# Fitting a nanobody to a DUF4143 domain

A protein surface that mixes exposed hydrocarbon with charge poses a double problem: a binder must cover the first without stranding the second away from water. The site studied here, on a DUF4143 domain-containing protein from Geothermobacter, was of this kind, spanning a basic helix, a leucine-bearing strand and neighbouring loops. Every structure and outcome below was computed, and none was measured.

Target sequence: MDFVIENAMGELIGVEVKAAATVQGRDLRGLKRLANVAGKQFRLGVILYDGTETLPLGDRLWAAPLSSLWGG

Starting nanobody sequence: QVQLQESGGGSVQAGGSLKLSCAASGRTDDILAMGWFRQAPGQDREFVATIDIGGRTYYADSVKGRFTISRDNAKNTGYLQMNSLKPEDTAVYYCAASEILLPDPGGGYNYWGQGTQVTVSS

Structure prediction before any mutation:
Amino acid sequence: MDFVIENAMGELIGVEVKAAATVQGRDLRGLKRLANVAGKQFRLGVILYDGTETLPLGDRLWAAPLSSLWGG
Amino acid sequence: QVQLQESGGGSVQAGGSLKLSCAASGRTDDILAMGWFRQAPGQDREFVATIDIGGRTYYADSVKGRFTISRDNAKNTGYLQMNSLKPEDTAVYYCAASEILLPDPGGGYNYWGQGTQVTVSS
Repeated sequence: MDFVIENAMGELIGVEVKAAATVQGRDLRGLKRLANVAGKQFRLGVILYDGTETLPLGDRLWAAPLSSLWGG
Repeated sequence: QVQLQESGGGSVQAGGSLKLSCAASGRTDDILAMGWFRQAPGQDREFVATIDIGGRTYYADSVKGRFTISRDNAKNTGYLQMNSLKPEDTAVYYCAASEILLPDPGGGYNYWGQGTQVTVSS
């Protein structure tokens, strides 16, 4: 897991970056660990990848294109 | 490694229903999708349905409206409810699992079961 963003209320957003067109299950292990440890304070986790679709992964996890950071 | 075991196959008259189950065991934490494929004698294996970890489902046109795929993540088990069965649905049905997000119907599935026979008589 590459980044954790925390707001003033202690809510956490986990960010993982993958320079590949696909997401594999093992790529989510860090986000899942953060969600388990943080409990209620975990707001969402995102894996940014070199694909084209933003997809729900369940349990407040998402896959999103790296390109989405530059606007769309 | 992941092992997949299908169950629930059998014989039914046209218009009937069957529910297939696929139990996954082993290192299942990295599975992102489960799917069903089928193969009739003398034909290529064809995609039937898939469900990903986010709950998105995709169906082959030939089964839309009749088949429903579902998944129980707590049990590591996928299901295929098959209603309004036709003789054309006769095939060996294979469960498959993928560690890749959004695998193509013709590829990207890492694990396969041994298959369960479904026979639909007219």

Numbering runs sequentially along each chain and follows no antibody scheme. In the starting model, the binder's CDR1 met the target's helix through D29, D30 and L32. In CDR2, I53 and R56 lay against target L57 and L55, while CDR3 residues E99 to L102 ran alongside target T22 to G25 and reached the strand. Each trial applied swaps to the incumbent, the best design so far.

## Trial 1: D30T and L101W

For binding to the target, D30T with L101W was predicted to be harmful. Binder D30 had formed a salt bridge with target R29, while L101 had nestled among target V23, L55 and L57. The variant could not be placed reliably. Threonine lacks the charge and tryptophan may have been too bulky, so either could have been responsible.

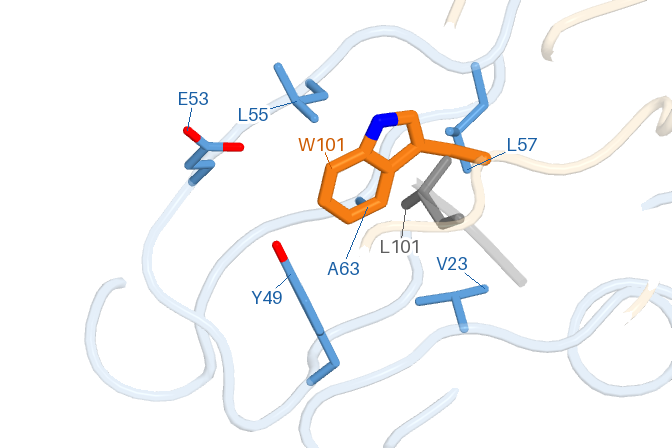
L101W near target V23, L55 and L57, with the old side chain gray, the new one orange and target residues blue. The close-ups each come from a single predicted structure, whose polar contacts are dashed; the description keeps to bonds found in a majority of the models.

## Trial 2: L32D and I100Q

Once L32D and I100Q were introduced, the nanobody became a much weaker binder in the model. Binder L32 had covered target V23, Q24 and G25, and I100 had rested against target T22. No dependable pose emerged, plausibly because polar groups replaced both nonpolar contacts.

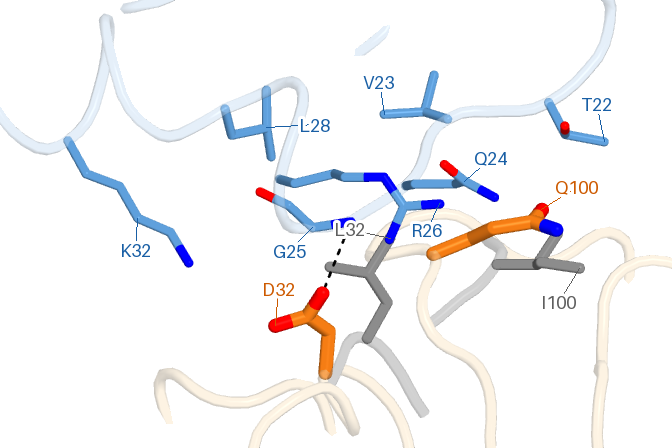
L32D and I100Q beside target T22 to G25.

## Trial 3: I100P

Engineered into the incumbent, I100P greatly loosened predicted binding. The isoleucine had touched target T22, and its neighbours E99 and L101 made backbone hydrogen bonds to target G25 and V23. Proline may have distorted this stretch while offering less side chain, although its pose was too uncertain to tell.

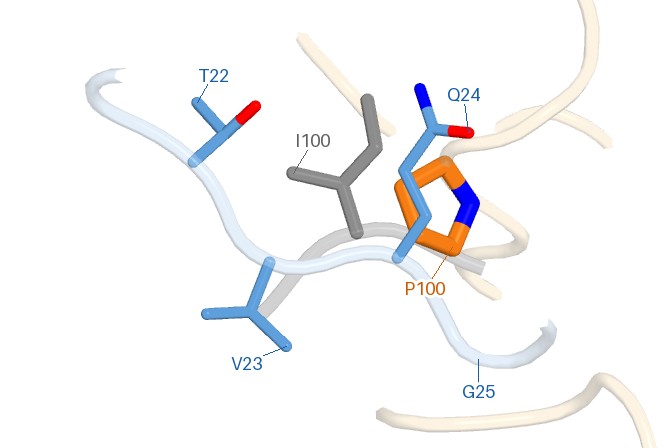
I100P laid onto the earlier design's pose, beside target T22 to G25.

## Trial 4: G54A and L101M

Against the incumbent, G54A with L101M was computed to be negative for binding. Binder G54 had grazed target P56, L57 and G58, where even a methyl group might have been crowded. Methionine was also a more flexible occupant of L101's nonpolar niche. The variant's placement was uncertain, and the effects could not be separated.

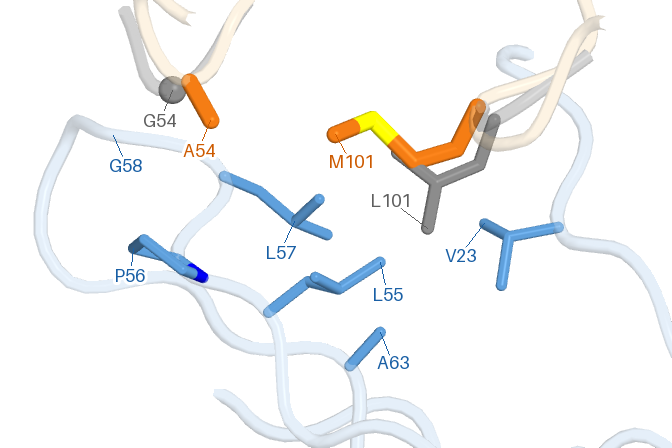
L101M and G54A near target V23 and L55 to G58.

## Trial 5: I100W and L101I

I100W with L101I was predicted to harm binding. Both kept CDR3 hydrophobic but changed its shape, adding a large ring where the binder had met target T22 and moving a branch point where it had met V23. With no trustworthy pose, poor fit remained an inference.

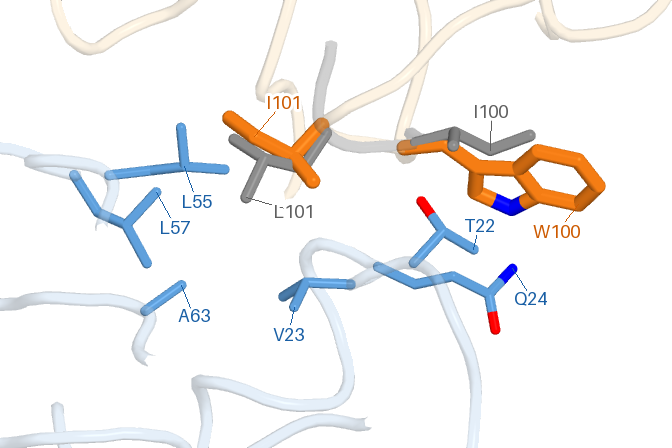
L101I and I100W near target T22, V23, L55 and L57.

## Trial 6: D30E and I100H

With D30E and I100H, the nanobody became a weaker predicted binder. Glutamate kept the charge that had paired with target R29 but lengthened its reach, while histidine put a polar ring in place of the isoleucine beside target T22. The resulting complex was poorly defined.

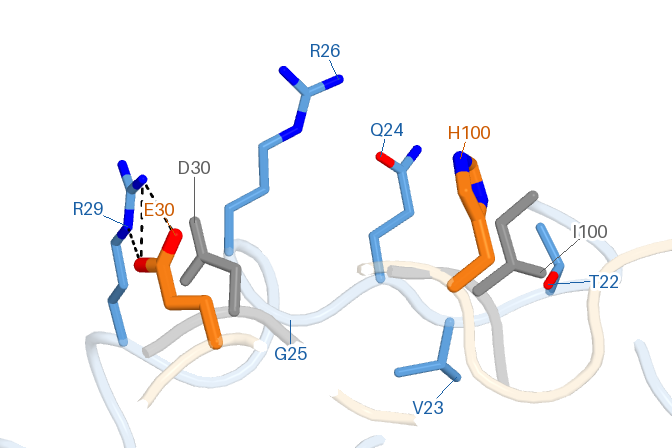
D30E and I100H near target T22, G25, R26 and R29.

## Trial 7: D30E and L32F

Built into the incumbent, D30E and L32F loosened modelled binding. Both enlarged CDR1 side chains that had lain against target G25, and no convincing pose was found. Conserving charge and hydrophobicity was apparently not enough, perhaps because space there was tight.

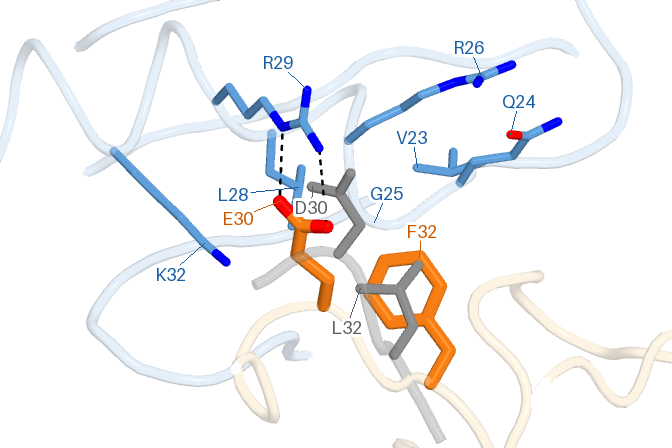
L32F and D30E beside target V23, G25, R26 and R29.

## Trial 8: L102G and G106S

Compared with the incumbent, L102G with G106S was computed to be positive for binding. Binder position 102 gave up its contact with target L55 and merely brushed T22, while position 106 made no lasting contact before or after. Binder L101 also lost its packing against target V23, L55 and L57, though its backbone bond survived. These losses did not explain the gain; glycine may have let CDR3 settle into a less strained shape. Both swaps were carried forward.

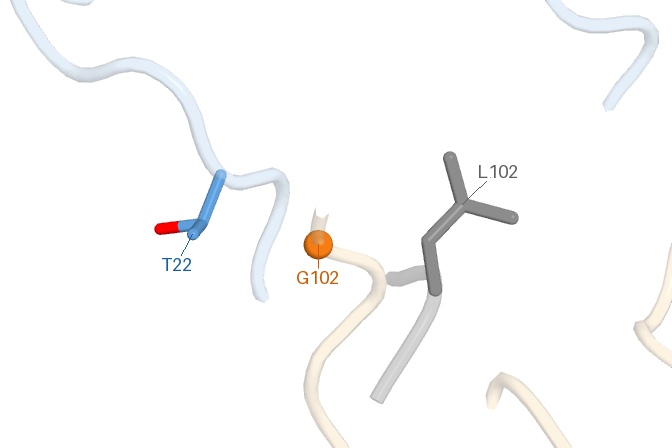
L102G near target T22, with the old binder laid onto the new pose.

## Trial 9: L101I

For predicted binding, L101I was essentially inconsequential. Leucine and isoleucine made the same backbone hydrogen bond to target V23. With the side chain no longer held against the target, exchanging isomers presumably mattered little. The incumbent kept L101.

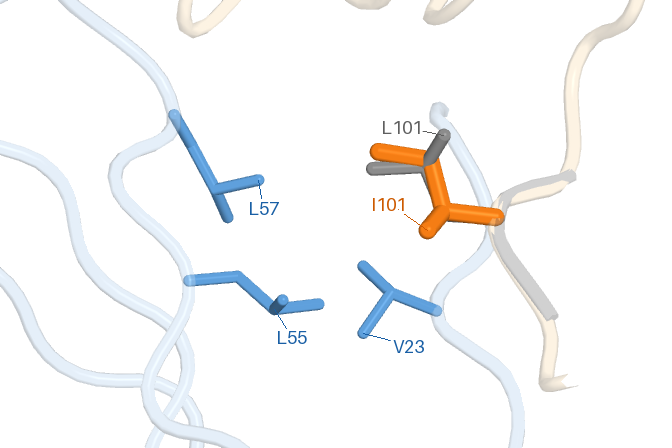
L101I near target V23, L55 and L57.

## Trial 10: G107K and G108N

Once G107K and G108N were introduced, the nanobody became a tighter predicted binder. Neither CDR3 position touched the target persistently, before or after, so contacts offered no explanation. Replacing two glycines may have restrained the loop. The pair joined the incumbent.

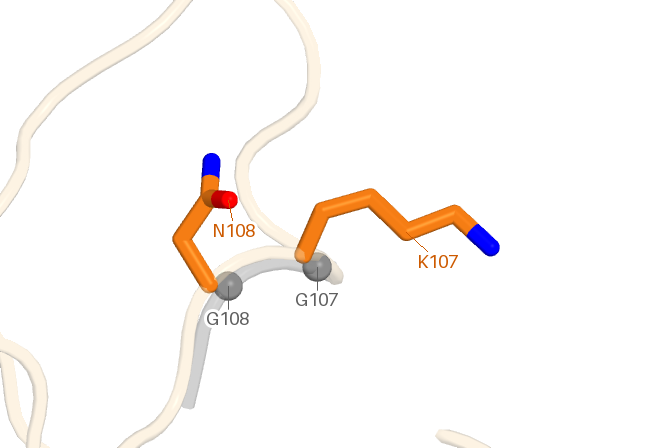
G107K and G108N, with no target residue close enough to be drawn.

## Trial 11: D30S and I100W

Engineered into the incumbent, D30S with I100W greatly loosened predicted binding. Serine could not reproduce the salt bridge to target R29, and tryptophan again replaced the compact isoleucine beside target T22. The variant had no reliable placement, and the loss may have come from either swap or both.

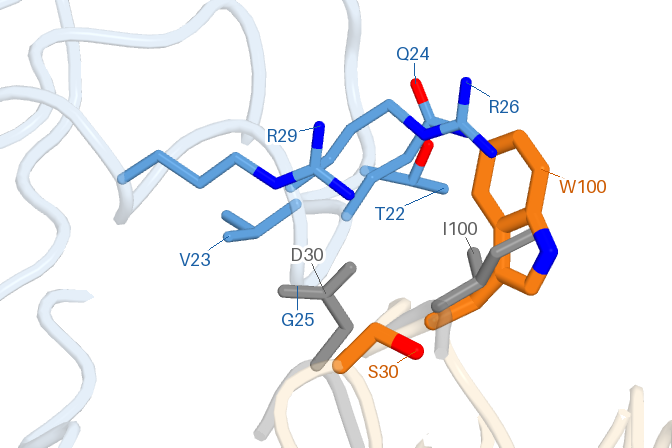
I100W and D30S near target T22, G25 and R29.

## Trial 12: D30S and I100P

Against the incumbent, D30S with I100P was computed to be strongly negative for binding. The charge facing target R29 and the isoleucine against target T22 were both removed, and the pose became uncertain. Since I100P alone had been very damaging in an earlier background, this said little about serine.

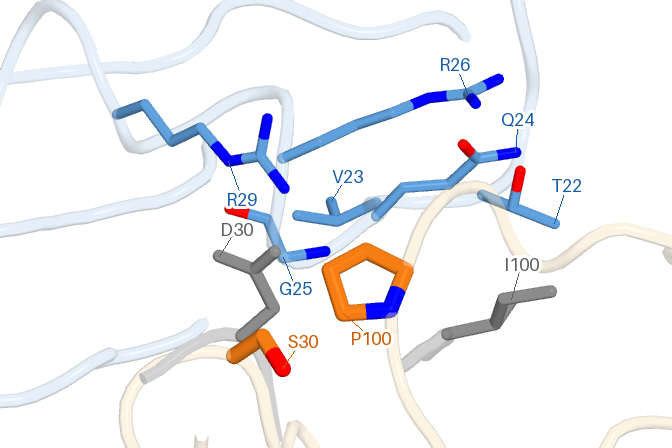
I100P and D30S laid onto the earlier design's pose, near target T22, G25 and R29.

## Trial 13: I53G and P103Q

I53G with P103Q was predicted to be very harmful to binding. Binder I53 had leaned on target L57, whereas glycine only skimmed P56 to G58. In CDR3, glutamine lost proline's faint contact with target A21 and T22. A salt bridge that the incumbent made between binder R56 and target E53 also disappeared. Uncovering L57 was a plausible cause, though losing proline's rigidity may have contributed.

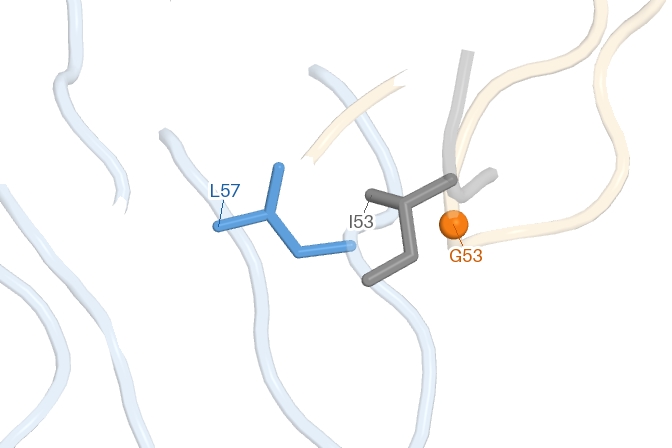
I53G beside target L57.

## Trial 14: D52Y

With D52Y, the nanobody became a tighter binder in the model. The CDR2 aspartate had made no sustained contact, but tyrosine lay against target L55, an aromatic face suited to a nonpolar neighbour. Two hydrogen bonds also appeared, from binder R56 to the backbone of target T54 and from binder Y58 to target E53. The ring thus seemed to help seat CDR2 as a whole, and the swap was retained.

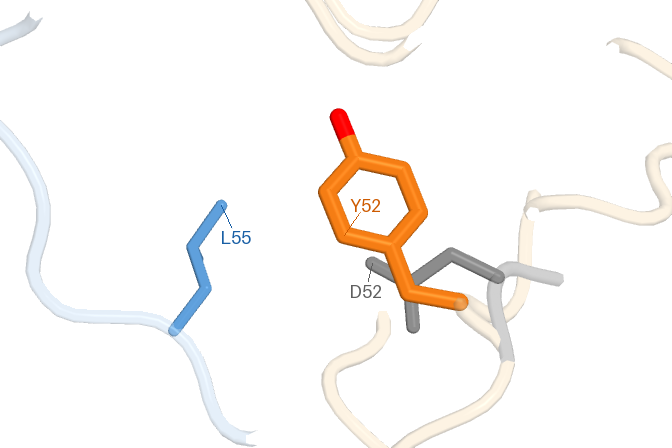
D52Y beside target L55.

## Trial 15: L32A

Introduced into the incumbent, L32A greatly loosened predicted binding. Alanine was probably too short to cover target V23, Q24 and G25 as leucine had, and no credible pose remained. As a single swap, it tied the loss directly to this side chain.

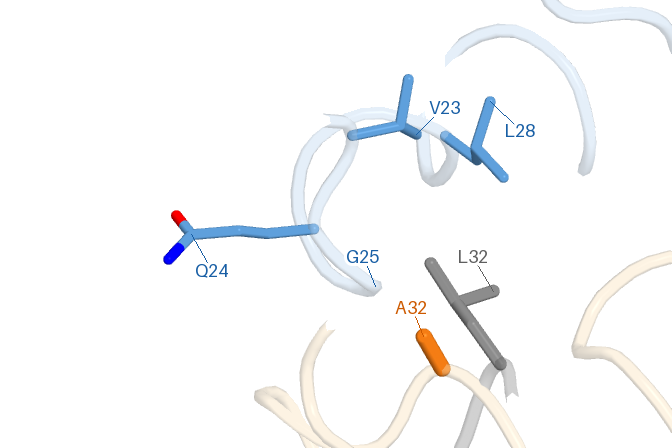
L32A beside target V23, Q24, G25 and L28.

## Trial 16: G54L and G102Q

Relative to the incumbent, G54L with G102Q was computed to be strongly negative for binding. The two glycines had only glanced off the target, G54 at P56 to G58 and G102 at A21 and T22. Side chains might have caused crowding or restricted the backbone, but the complex was too uncertain to show which.

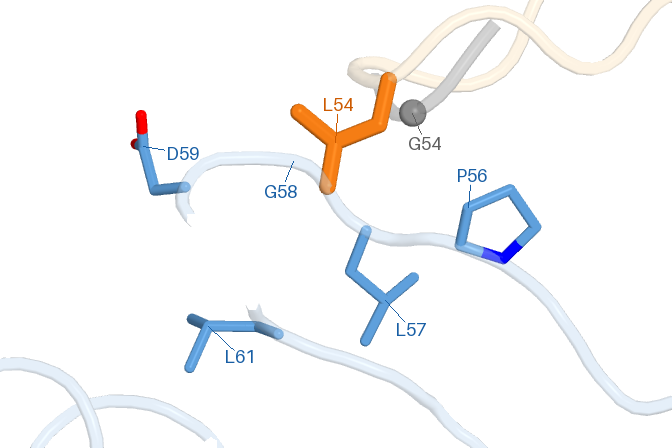
G54L laid onto the earlier design's pose, beside target P56, L57 and G58.

## Trial 17: E99I and L101F

For binding to the target, E99I with L101F was predicted to be very harmful. Both original residues had bonded through their backbones, to target G25 and V23 respectively. The replacements could in principle have done likewise, yet the variant found no secure placement. Their shapes may have disturbed the backbone's alignment.

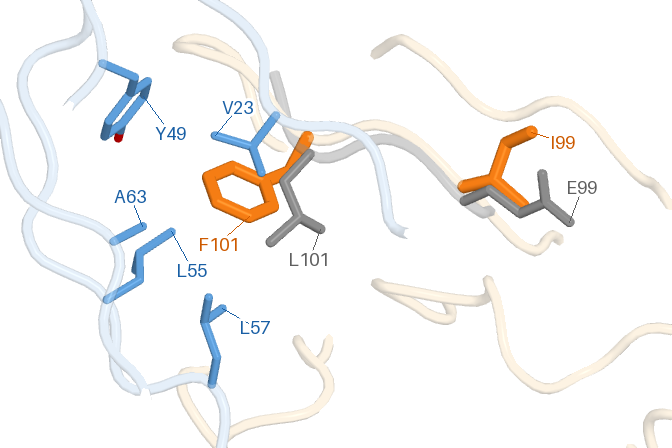
L101F and E99I near target V23, Y49, L55 and L57.

## The final design

The best design came from trial 14 and carried D52Y, L102G, G106S, G107K and G108N. Its predicted binding was far better than that of the starting nanobody, although its interface was modelled with only moderate confidence.

Final sequence: QVQLQESGGGSVQAGGSLKLSCAASGRTDDILAMGWFRQAPGQDREFVATIYIGGRTYYADSVKGRFTISRDNAKNTGYLQMNSLKPEDTAVYYCAASEILGPDPSKNYNYWGQGTQVTVSS

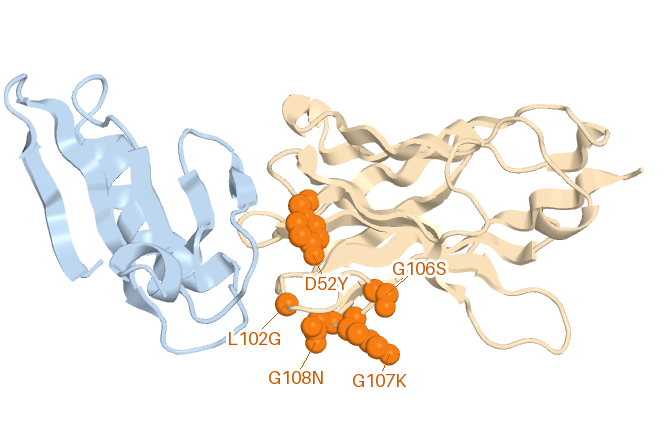
The whole final complex, with the target pale blue, the binder pale orange and side chains that differ from the start as orange spheres.

## What this target wants from a binder

The predictions favored a binder anchored along the target's T22 to G25 stretch, with backbone hydrogen bonds from binder positions 99 and 101 and medium aliphatic side chains at 32 and 100. At the helix, they favored keeping D30 opposite target R29, although it was never swapped alone, and D29 supplied a backbone bond to target K32. Along the strand, they favored tyrosine at binder 52 over target L55 and isoleucine at 53 against L57, with binder R56 and Y58 engaging target E53.

Within CDR3, the models preferred G102 with S106 and K107 with N108, each supported only as a pair, and accepted leucine or isoleucine at 101 once the first pair was present. The clearest things to avoid were proline at 100 and truncation to alanine at 32. Paired swaps also argued, less directly, against polar or aromatic residues at 32 and 100, aromatic ones at 101, and any side chain at 54.